The binder covers a stretch of a Leotiomyceta glutathione S-transferase that centres on a largely nonpolar helix face and extends over neighbouring loops and a helix near the C terminus. It is a 67-residue minibinder, and it meets this surface with its second and third helices and its final residue.

Target sequence: MPPQLTIHHLRVSQSERIVWLCEELGISYTLKCYDRSPLLAPPELASLTPMHTAPVMSLASSTTEKPLNITESGAIAEYILSVYGGDNSGLALAPTHPDFPHYLFWFHFANGTLTPALGRKMFMRLADPTLERPVHAWMEAAVTKALVAMDDRLAHTKAWLAGTDFTAADVMNVFGVTTMRTYSPVDLAPYPNILDWLKRVADREAYRLAMEKGDPDMDWKKGMSPEGPDVHEAWKEVERQSGVVEVPKDKS

Starting binder sequence: PSLDDFFRALDAAPSREDQLLIIVKFIKRLHEEARRNSGGDDDDARRFDRDWLVVVPLFFSQFPYVF

Folding the sequences together gives this model.
Amino acid sequence: MPPQLTIHHLRVSQSERIVWLCEELGISYTLKCYDRSPLLAPPELASLTPMHTAPVMSLASSTTEKPLNITESGAIAEYILSVYGGDNSGLALAPTHPDFPHYLFWFHFANGTLTPALGRKMFMRLADPTLERPVHAWMEAAVTKALVAMDDRLAHTKAWLAGTDFTAADVMNVFGVTTMRTYSPVDLAPYPNILDWLKRVADREAYRLAMEKGDPDMDWKKGMSPEGPDVHEAWKEVERQSGVVEVPKDKS
Amino acid sequence: PSLDDFFRALDAAPSREDQLLIIVKFIKRLHEEARRNSGGDDDDARRFDRDWLVVVPLFFSQFPYVF
């Protein structure tokens, strides 16, 4: 019997990946949602692990007095797929599947390439608010390379990142090109195959349920639009305090 | 305005949220001081580089707490 599963979800964060995975699998889980206070996780969530990060998965069994708390979204996703996923989920490809190498690449692309590129760009803009250092162009180029790679892949498959089938590789990558844009803005108009893919994601009932359960006050549809969502109010305050100066749109 | 005052403020901060803002404001002040002192003085440039190189890694260490 698998342990009792609790997902600790920080609202407007990457932990939406795990809520969505659980809904796609149709498994039983407890969802605990935490509001940002006002930007970072509140103490009730931050104290669950030494890392102070989200998501957190809590595993409880009848044989232990304390739950095991695990962070790291990729590890949480793989654990849930392996322990709760069942033989017929289809969300994790077997090693013998011809698309298995693509599944592995795109699953790990989320935390290894996409999210770090977006995060480095947004943080560097505040570390050098003049926007004059050449490093900004390098950070922008890394984001563009990641998005071009995703768009080219989706142009080829005309379906999902791993291939013809929806998998956890898609589950891991949607946050970076949707909700994360409230912190790291990206115009998706140049990426029509990403936009088509996001329409396919929006058609999944499990995605809509996950977003409604985890983030009822967030307009997830705006996160999927070419222009993206408004900047998160607490992040906007950090930007104001940094003095970062945006390049006017008509100067590109 | 000194790194000692900056670290004292960080140690006194009541929350990680406050620490983030202290870091961001200090980075902004470093750039404002560099702009005021832009007469090409090598000592001013070394001071900016020194302080910036210390503080920017602290800022990037906040990355996991935002997402």

All structures and effects on binding described here come from computation, and none from measurement. Each variant is made from the reference, the best design so far, and compared with it. The starting binder is the first reference.

## Variant 1: K25→L

The edit K25→L, in helix 2, is predicted to impair binding. The lysine lies against target Q241, whereas the leucine variant cannot be placed reliably on the target. A polar side chain may be the better neighbour for the glutamine amide, and K25 stays.

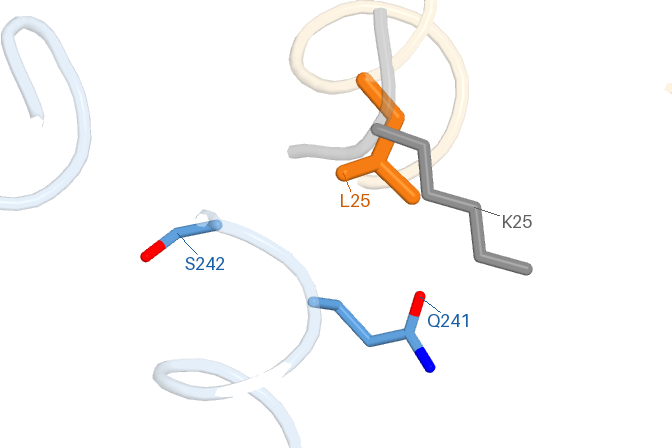
K25→L is overlaid on the reference pose near target Q241 and S242, with the old side chain gray, the new one orange and target residues blue. Only one of the repeated predictions is pictured each time, with dashes for its possible hydrogen bonds; the text counts only contacts that most of the models share.

## Variant 2: R16→Y, L21→R and F63→I

Together, R16→Y, L21→R and F63→I rank lower. In the reference, R16 meets target L40 and H52, L21 meets target V238 and Q241, and F63 lies along the target's central helix. The variant has no dependable pose, so the loss cannot be traced to one site.

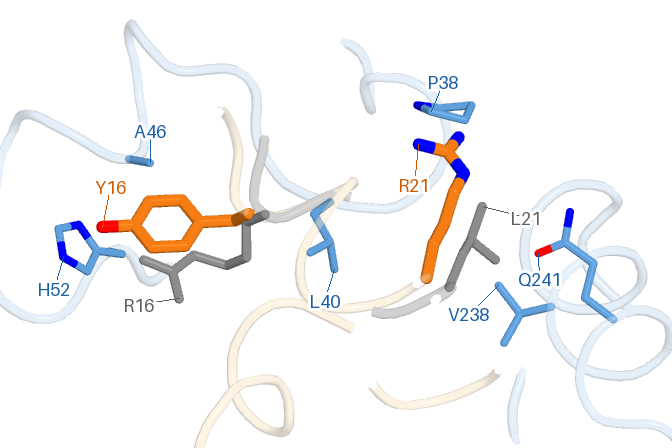
R16→Y and L21→R appear with target L40, H52, V238 and Q241.

## Variant 3: F63→N

With F63→N alone, the design is predicted to bind more weakly. From helix 3, the phenylalanine covers target T115, P116, G119 and F123. The new pose is uncertain, but a small, polar asparagine probably suits this mostly nonpolar patch poorly.

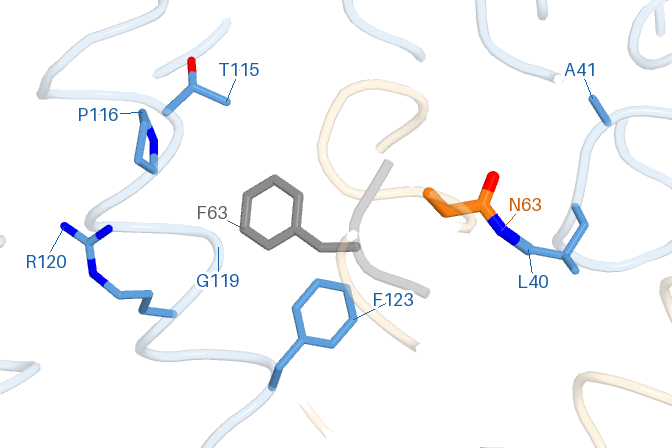
F63→N is shown beside target T115, P116, G119 and F123.

## Variant 4: V66→Y

Predicted binding is essentially unchanged by V66→Y, at the end of helix 3. The valine touches target F123 and makes a backbone hydrogen bond to target R36, while the tyrosine rests on target T53. Other contacts are both gained and lost, perhaps cancelling out. The reference keeps V66.

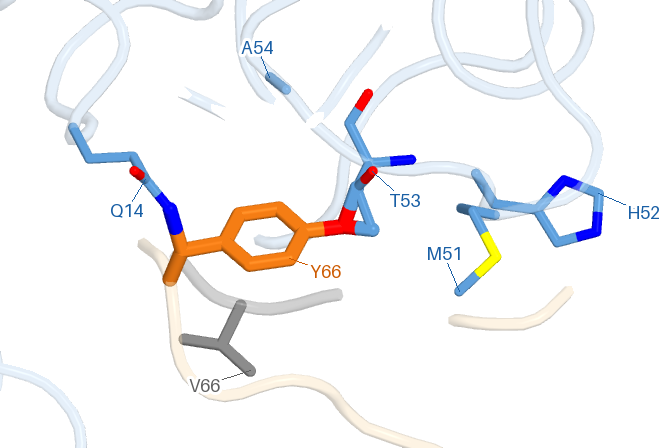
V66→Y appears near target M51, H52 and T53, with the old binder overlaid on the new pose.

## Variant 5: K28→L, F63→K and P64→H

The combination of K28→L, F63→K and P64→H ranks lower. Beforehand, K28 meets target S242 and G243, and P64 only grazes target T53. Putting a charge on the nonpolar patch under binder position 63 is a plausible cost, though no trustworthy pose emerges and the edits are not separated.

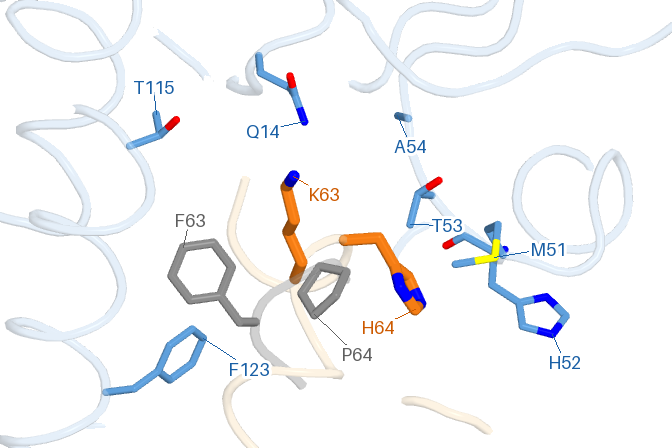
F63→K and P64→H are drawn with target H52, T53, T115 and F123.

## Variant 6: F59→L

In helix 3, F59→L is predicted to improve binding greatly. Leucine touches the same target residues as phenylalanine: F123, L126 and A127. Elsewhere, binder F67 gains target F175, and binder F63 loses target T115. The smaller side chain may fit the helix face more comfortably while staying hydrophobic, although the contacts alone hardly explain so large a gain. This variant becomes the reference.

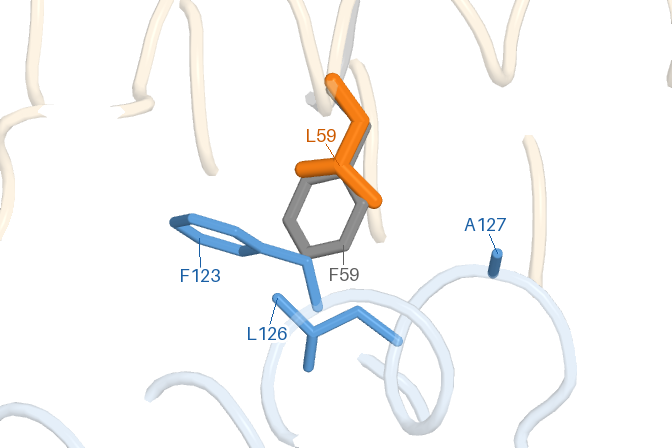
F59→L is shown with target F123, L126 and A127.

## Variant 7: I27→N, H31→Q and F67→Y

Weaker binding is predicted for I27→N, H31→Q and F67→Y together. Where I27 simply touches target A127, N27 hydrogen-bonds to the backbone of target L126 and A127. Q31 trades the histidine's hydrogen bond with target D128 for one to the A127 backbone. At the binder's tip, Y67 gains target T115 but loses G119, M122 and Y183. The new hydrogen bonds apparently fail to offset the losses.

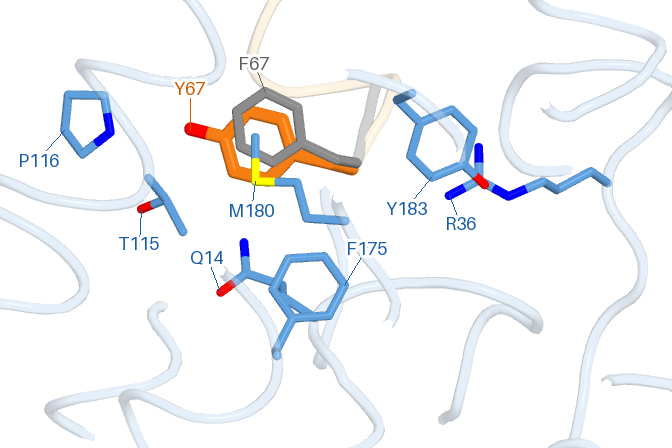
F67→Y appears among target Q14, T115, F175, M180 and Y183.

## Variant 8: F48→D, Y65→H and F67→I

The variant carrying F48→D, Y65→H and F67→I ranks lower. D48 gives up a marginal contact with target R133, and H65 touches target T53 as the tyrosine does. I67 keeps the backbone hydrogen bond to target Q14 but misses G119, while binder L59 loses target F123. Thinner coverage of the central helix may be responsible.

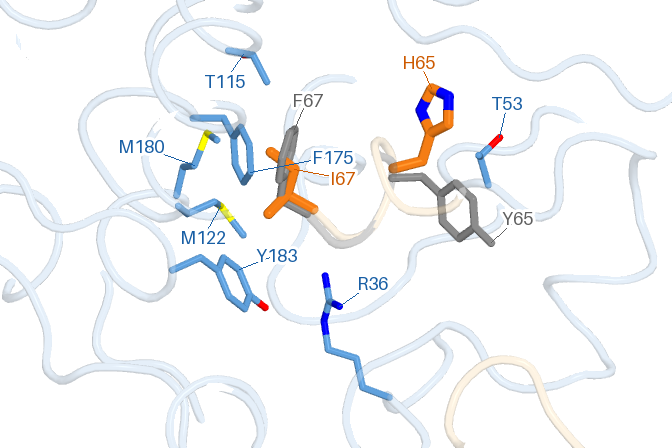
F67→I and Y65→H are shown with target T53, M122, F175, M180 and Y183.

## Variant 9: L21→P, V66→D and F67→Q

Combining L21→P, V66→D and F67→Q is predicted to impair binding severely. In the reference, L21 touches target Q241, V66 sits against target L39, F123 and W235, and F67 lies among methionines and aromatic rings. The variant's placement is unresolved, but proline may distort helix 2, and both other edits bring polar groups to hydrophobic sites.

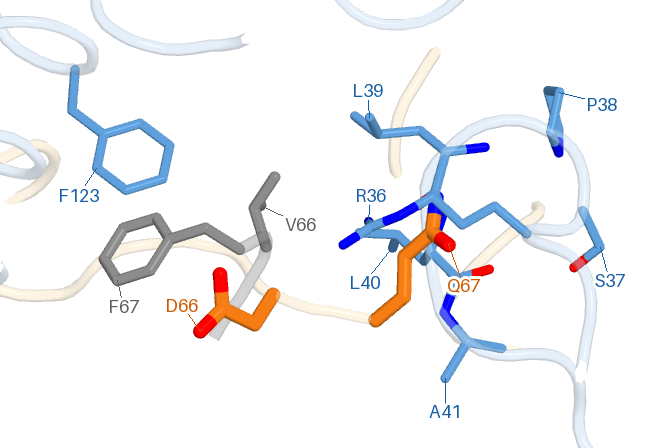
F67→Q and V66→D are overlaid on the reference pose near target R36, L39, L40 and F123.

## Variant 10: R16→E, L20→P and V66→A

With R16→E, L20→P and V66→A, the design ranks far lower and has no well-defined pose. The edits reverse a charge near target L40, replace a helical leucine that touches target V238 with proline, and shorten the valine beside target F123. Helix disruption and lost packing could both contribute.

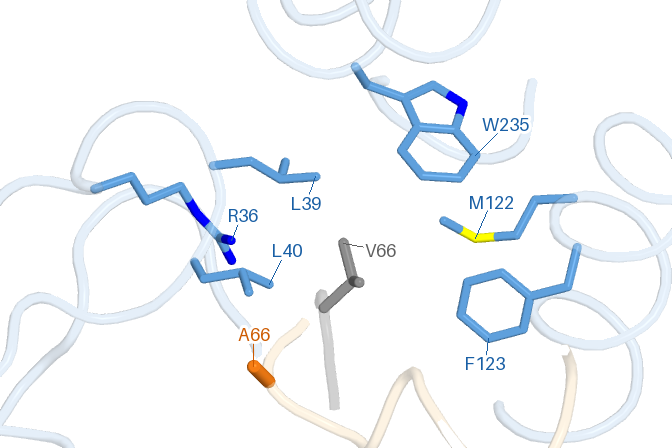
V66→A is drawn with target R36, L39, F123 and W235.

## Variant 11: F67→Y

On its own, F67→Y is predicted to impair binding. Tyrosine retains the backbone hydrogen bond to target Q14 and the contacts with target G119, M122, F175, M180 and Y183, so these do not explain the result. One possibility is that the added hydroxyl is costly to bury in a mostly hydrophobic pocket.

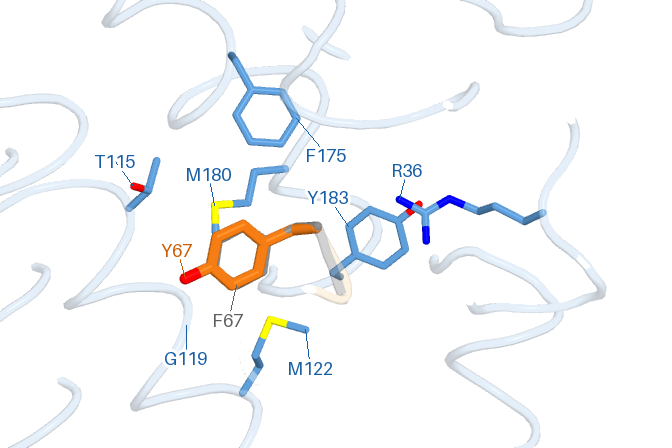
F67→Y appears with target G119, M122, F175, M180 and Y183.

## Variant 12: F60→Y, V66→D and F67→L

A design with F60→Y, V66→D and F67→L is predicted to bind much more weakly. The original F60 lies across target R120, F123 and M124. A hydroxyl there, a charge at binder position 66 and the loss of the terminal ring could each disturb hydrophobic packing, but there is no reliable pose to inspect.

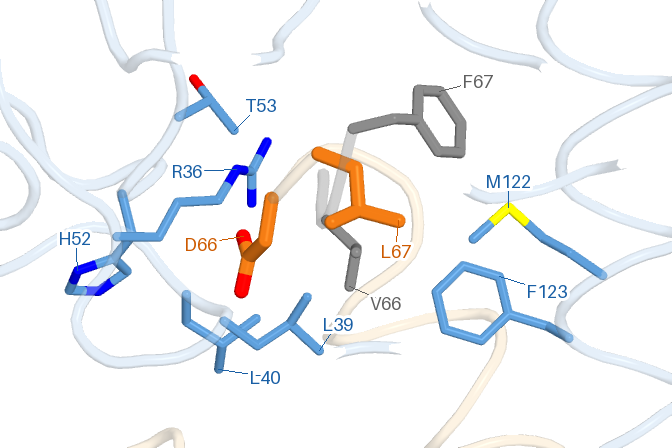
F67→L and V66→D are shown near target R36, L39, M122 and F123.

## Variant 13: L59→E

The single edit L59→E ranks far lower. Leucine's partners, target F123, L126 and A127, offer nothing to balance a negative charge. Although the variant cannot be positioned with confidence, the likely penalty is stripping water from a carboxylate against this nonpolar surface.

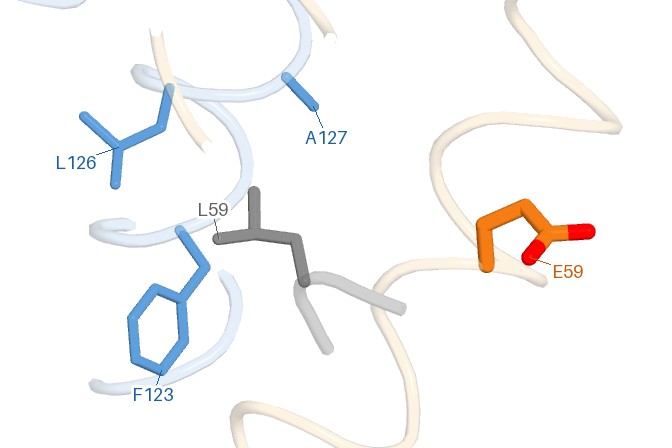
L59→E is overlaid on the reference pose beside target F123, L126 and A127.

## Variant 14: E17→D, L59→F and F67→L

Taken together, E17→D, L59→F and F67→L are predicted to impair binding. D17 preserves the glutamate's hydrogen bonds to the backbone of target L39 and L40. F59 undoes the earlier favourable edit and loses target A127. L67 leaves the pocket and the bond to target Q14, settling against target L39, F123 and W235. Either of these last two edits could account for the decline.

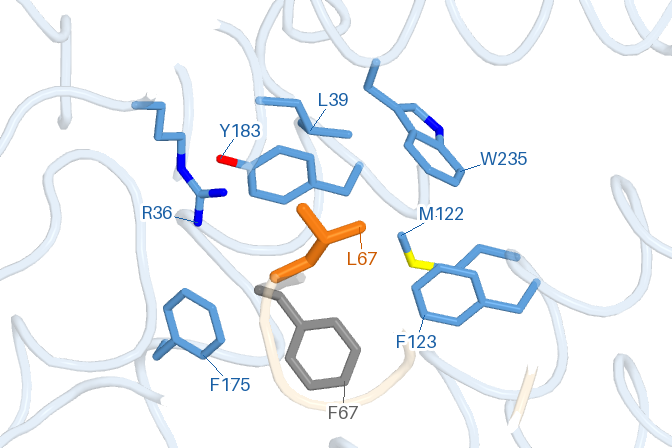
F67→L is drawn with target L39, M122, F123, F175, Y183 and W235.

## Variant 15: K25→R, I27→N and D49→E

With K25→R, I27→N and D49→E, the design is predicted to bind more tightly. R25 turns a glancing contact with target Q241 into a hydrogen bond. N27 again bonds to the backbone of target L126 and A127, which isoleucine's side chain cannot do. Binder position 49 has no consistent target contact before or after.

The new hydrogen bonds are a reasonable explanation, but no edit is isolated, and N27 also occurs in the lower-ranked variant 7. All three edits pass into the new reference.

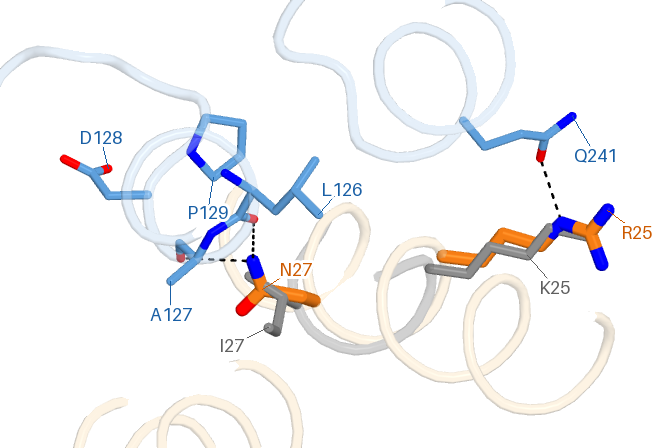
I27→N and K25→R appear with target L126, A127 and Q241.

## Variant 16: F48→Y

Much weaker binding is predicted for F48→Y, in helix 3. The phenylalanine now rests against target R133, whereas tyrosine makes no lasting contact with the target. That small change does not readily explain so large a drop. F48 stays.

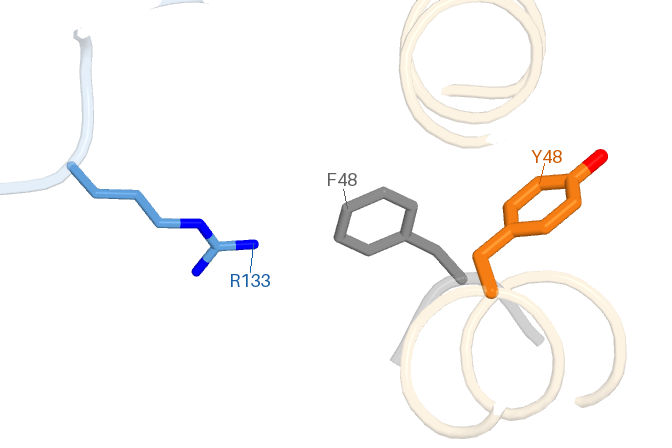
F48→Y is shown with target R133.

## Variant 17: F63→M

The edit F63→M ranks higher. In the current reference, F63 touches target L40 and F123, while methionine lies along target G119, R120 and F123. Binder R16 also gains a hydrogen bond to target H52. A flexible, nonpolar chain may follow the helix face better than a rigid ring while keeping the hydrophobic character that asparagine lacks. The edit is retained.

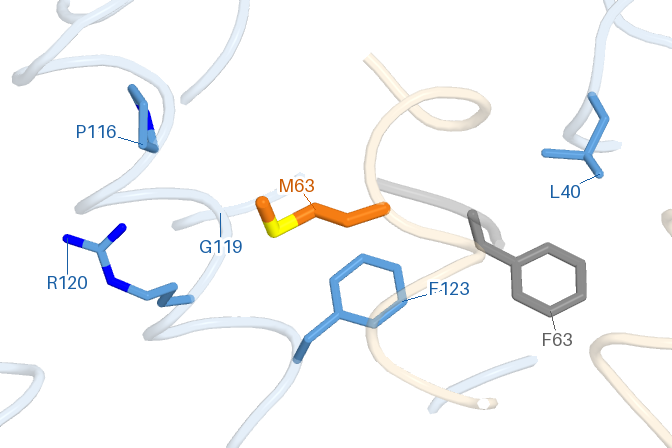
F63→M is drawn with target L40, G119, R120 and F123.

## What the target favours

Variant 17 is the best design overall. It carries K25→R, I27→N, D49→E, F59→L and F63→M, ranks far higher than the start and has a confidently modelled interface.

Final binder sequence: PSLDDFFRALDAAPSREDQLLIIVRFNKRLHEEARRNSGGDDDDARRFERDWLVVVPLLFSQMPYVF

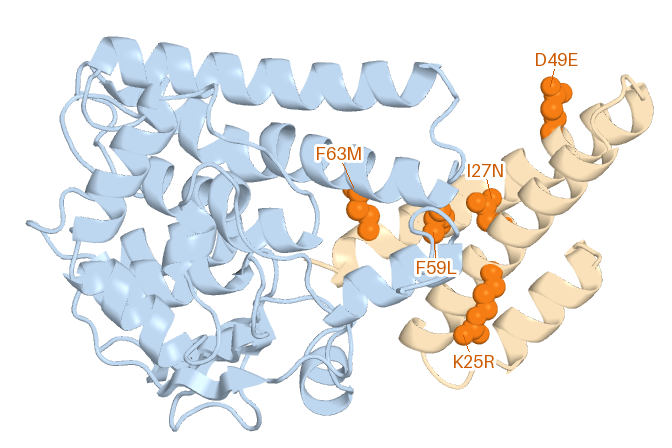
The final complex shows the target in pale blue and the binder in pale orange, with side chains that differ from the start as orange spheres.

The predictions favour hydrophobic coverage of the target helix from G119 to A127. On the binder, leucine at 59 and methionine at 63 each outrank phenylalanine, and they work alongside the aromatic W52 and F60. At binder position 67, phenylalanine is preferred for the pocket lined by target M122, F175, M180 and Y183. The backbones of binder V66 and F67 hold target R36 and Q14, respectively.

Around this core, the best model uses side chains that form polar bonds. Binder E17 and N27 engage the target backbone, while binder R16, R25 and R35 pair with target H52, Q241 and E132, respectively. Their separate contributions are unresolved.

The predictions disfavour glutamate at binder position 59, asparagine at 63, leucine at 25, and tyrosine at 48 or 67. Proline in helix 2 and aspartate at 66 also look best avoided, although that evidence comes only from combined edits.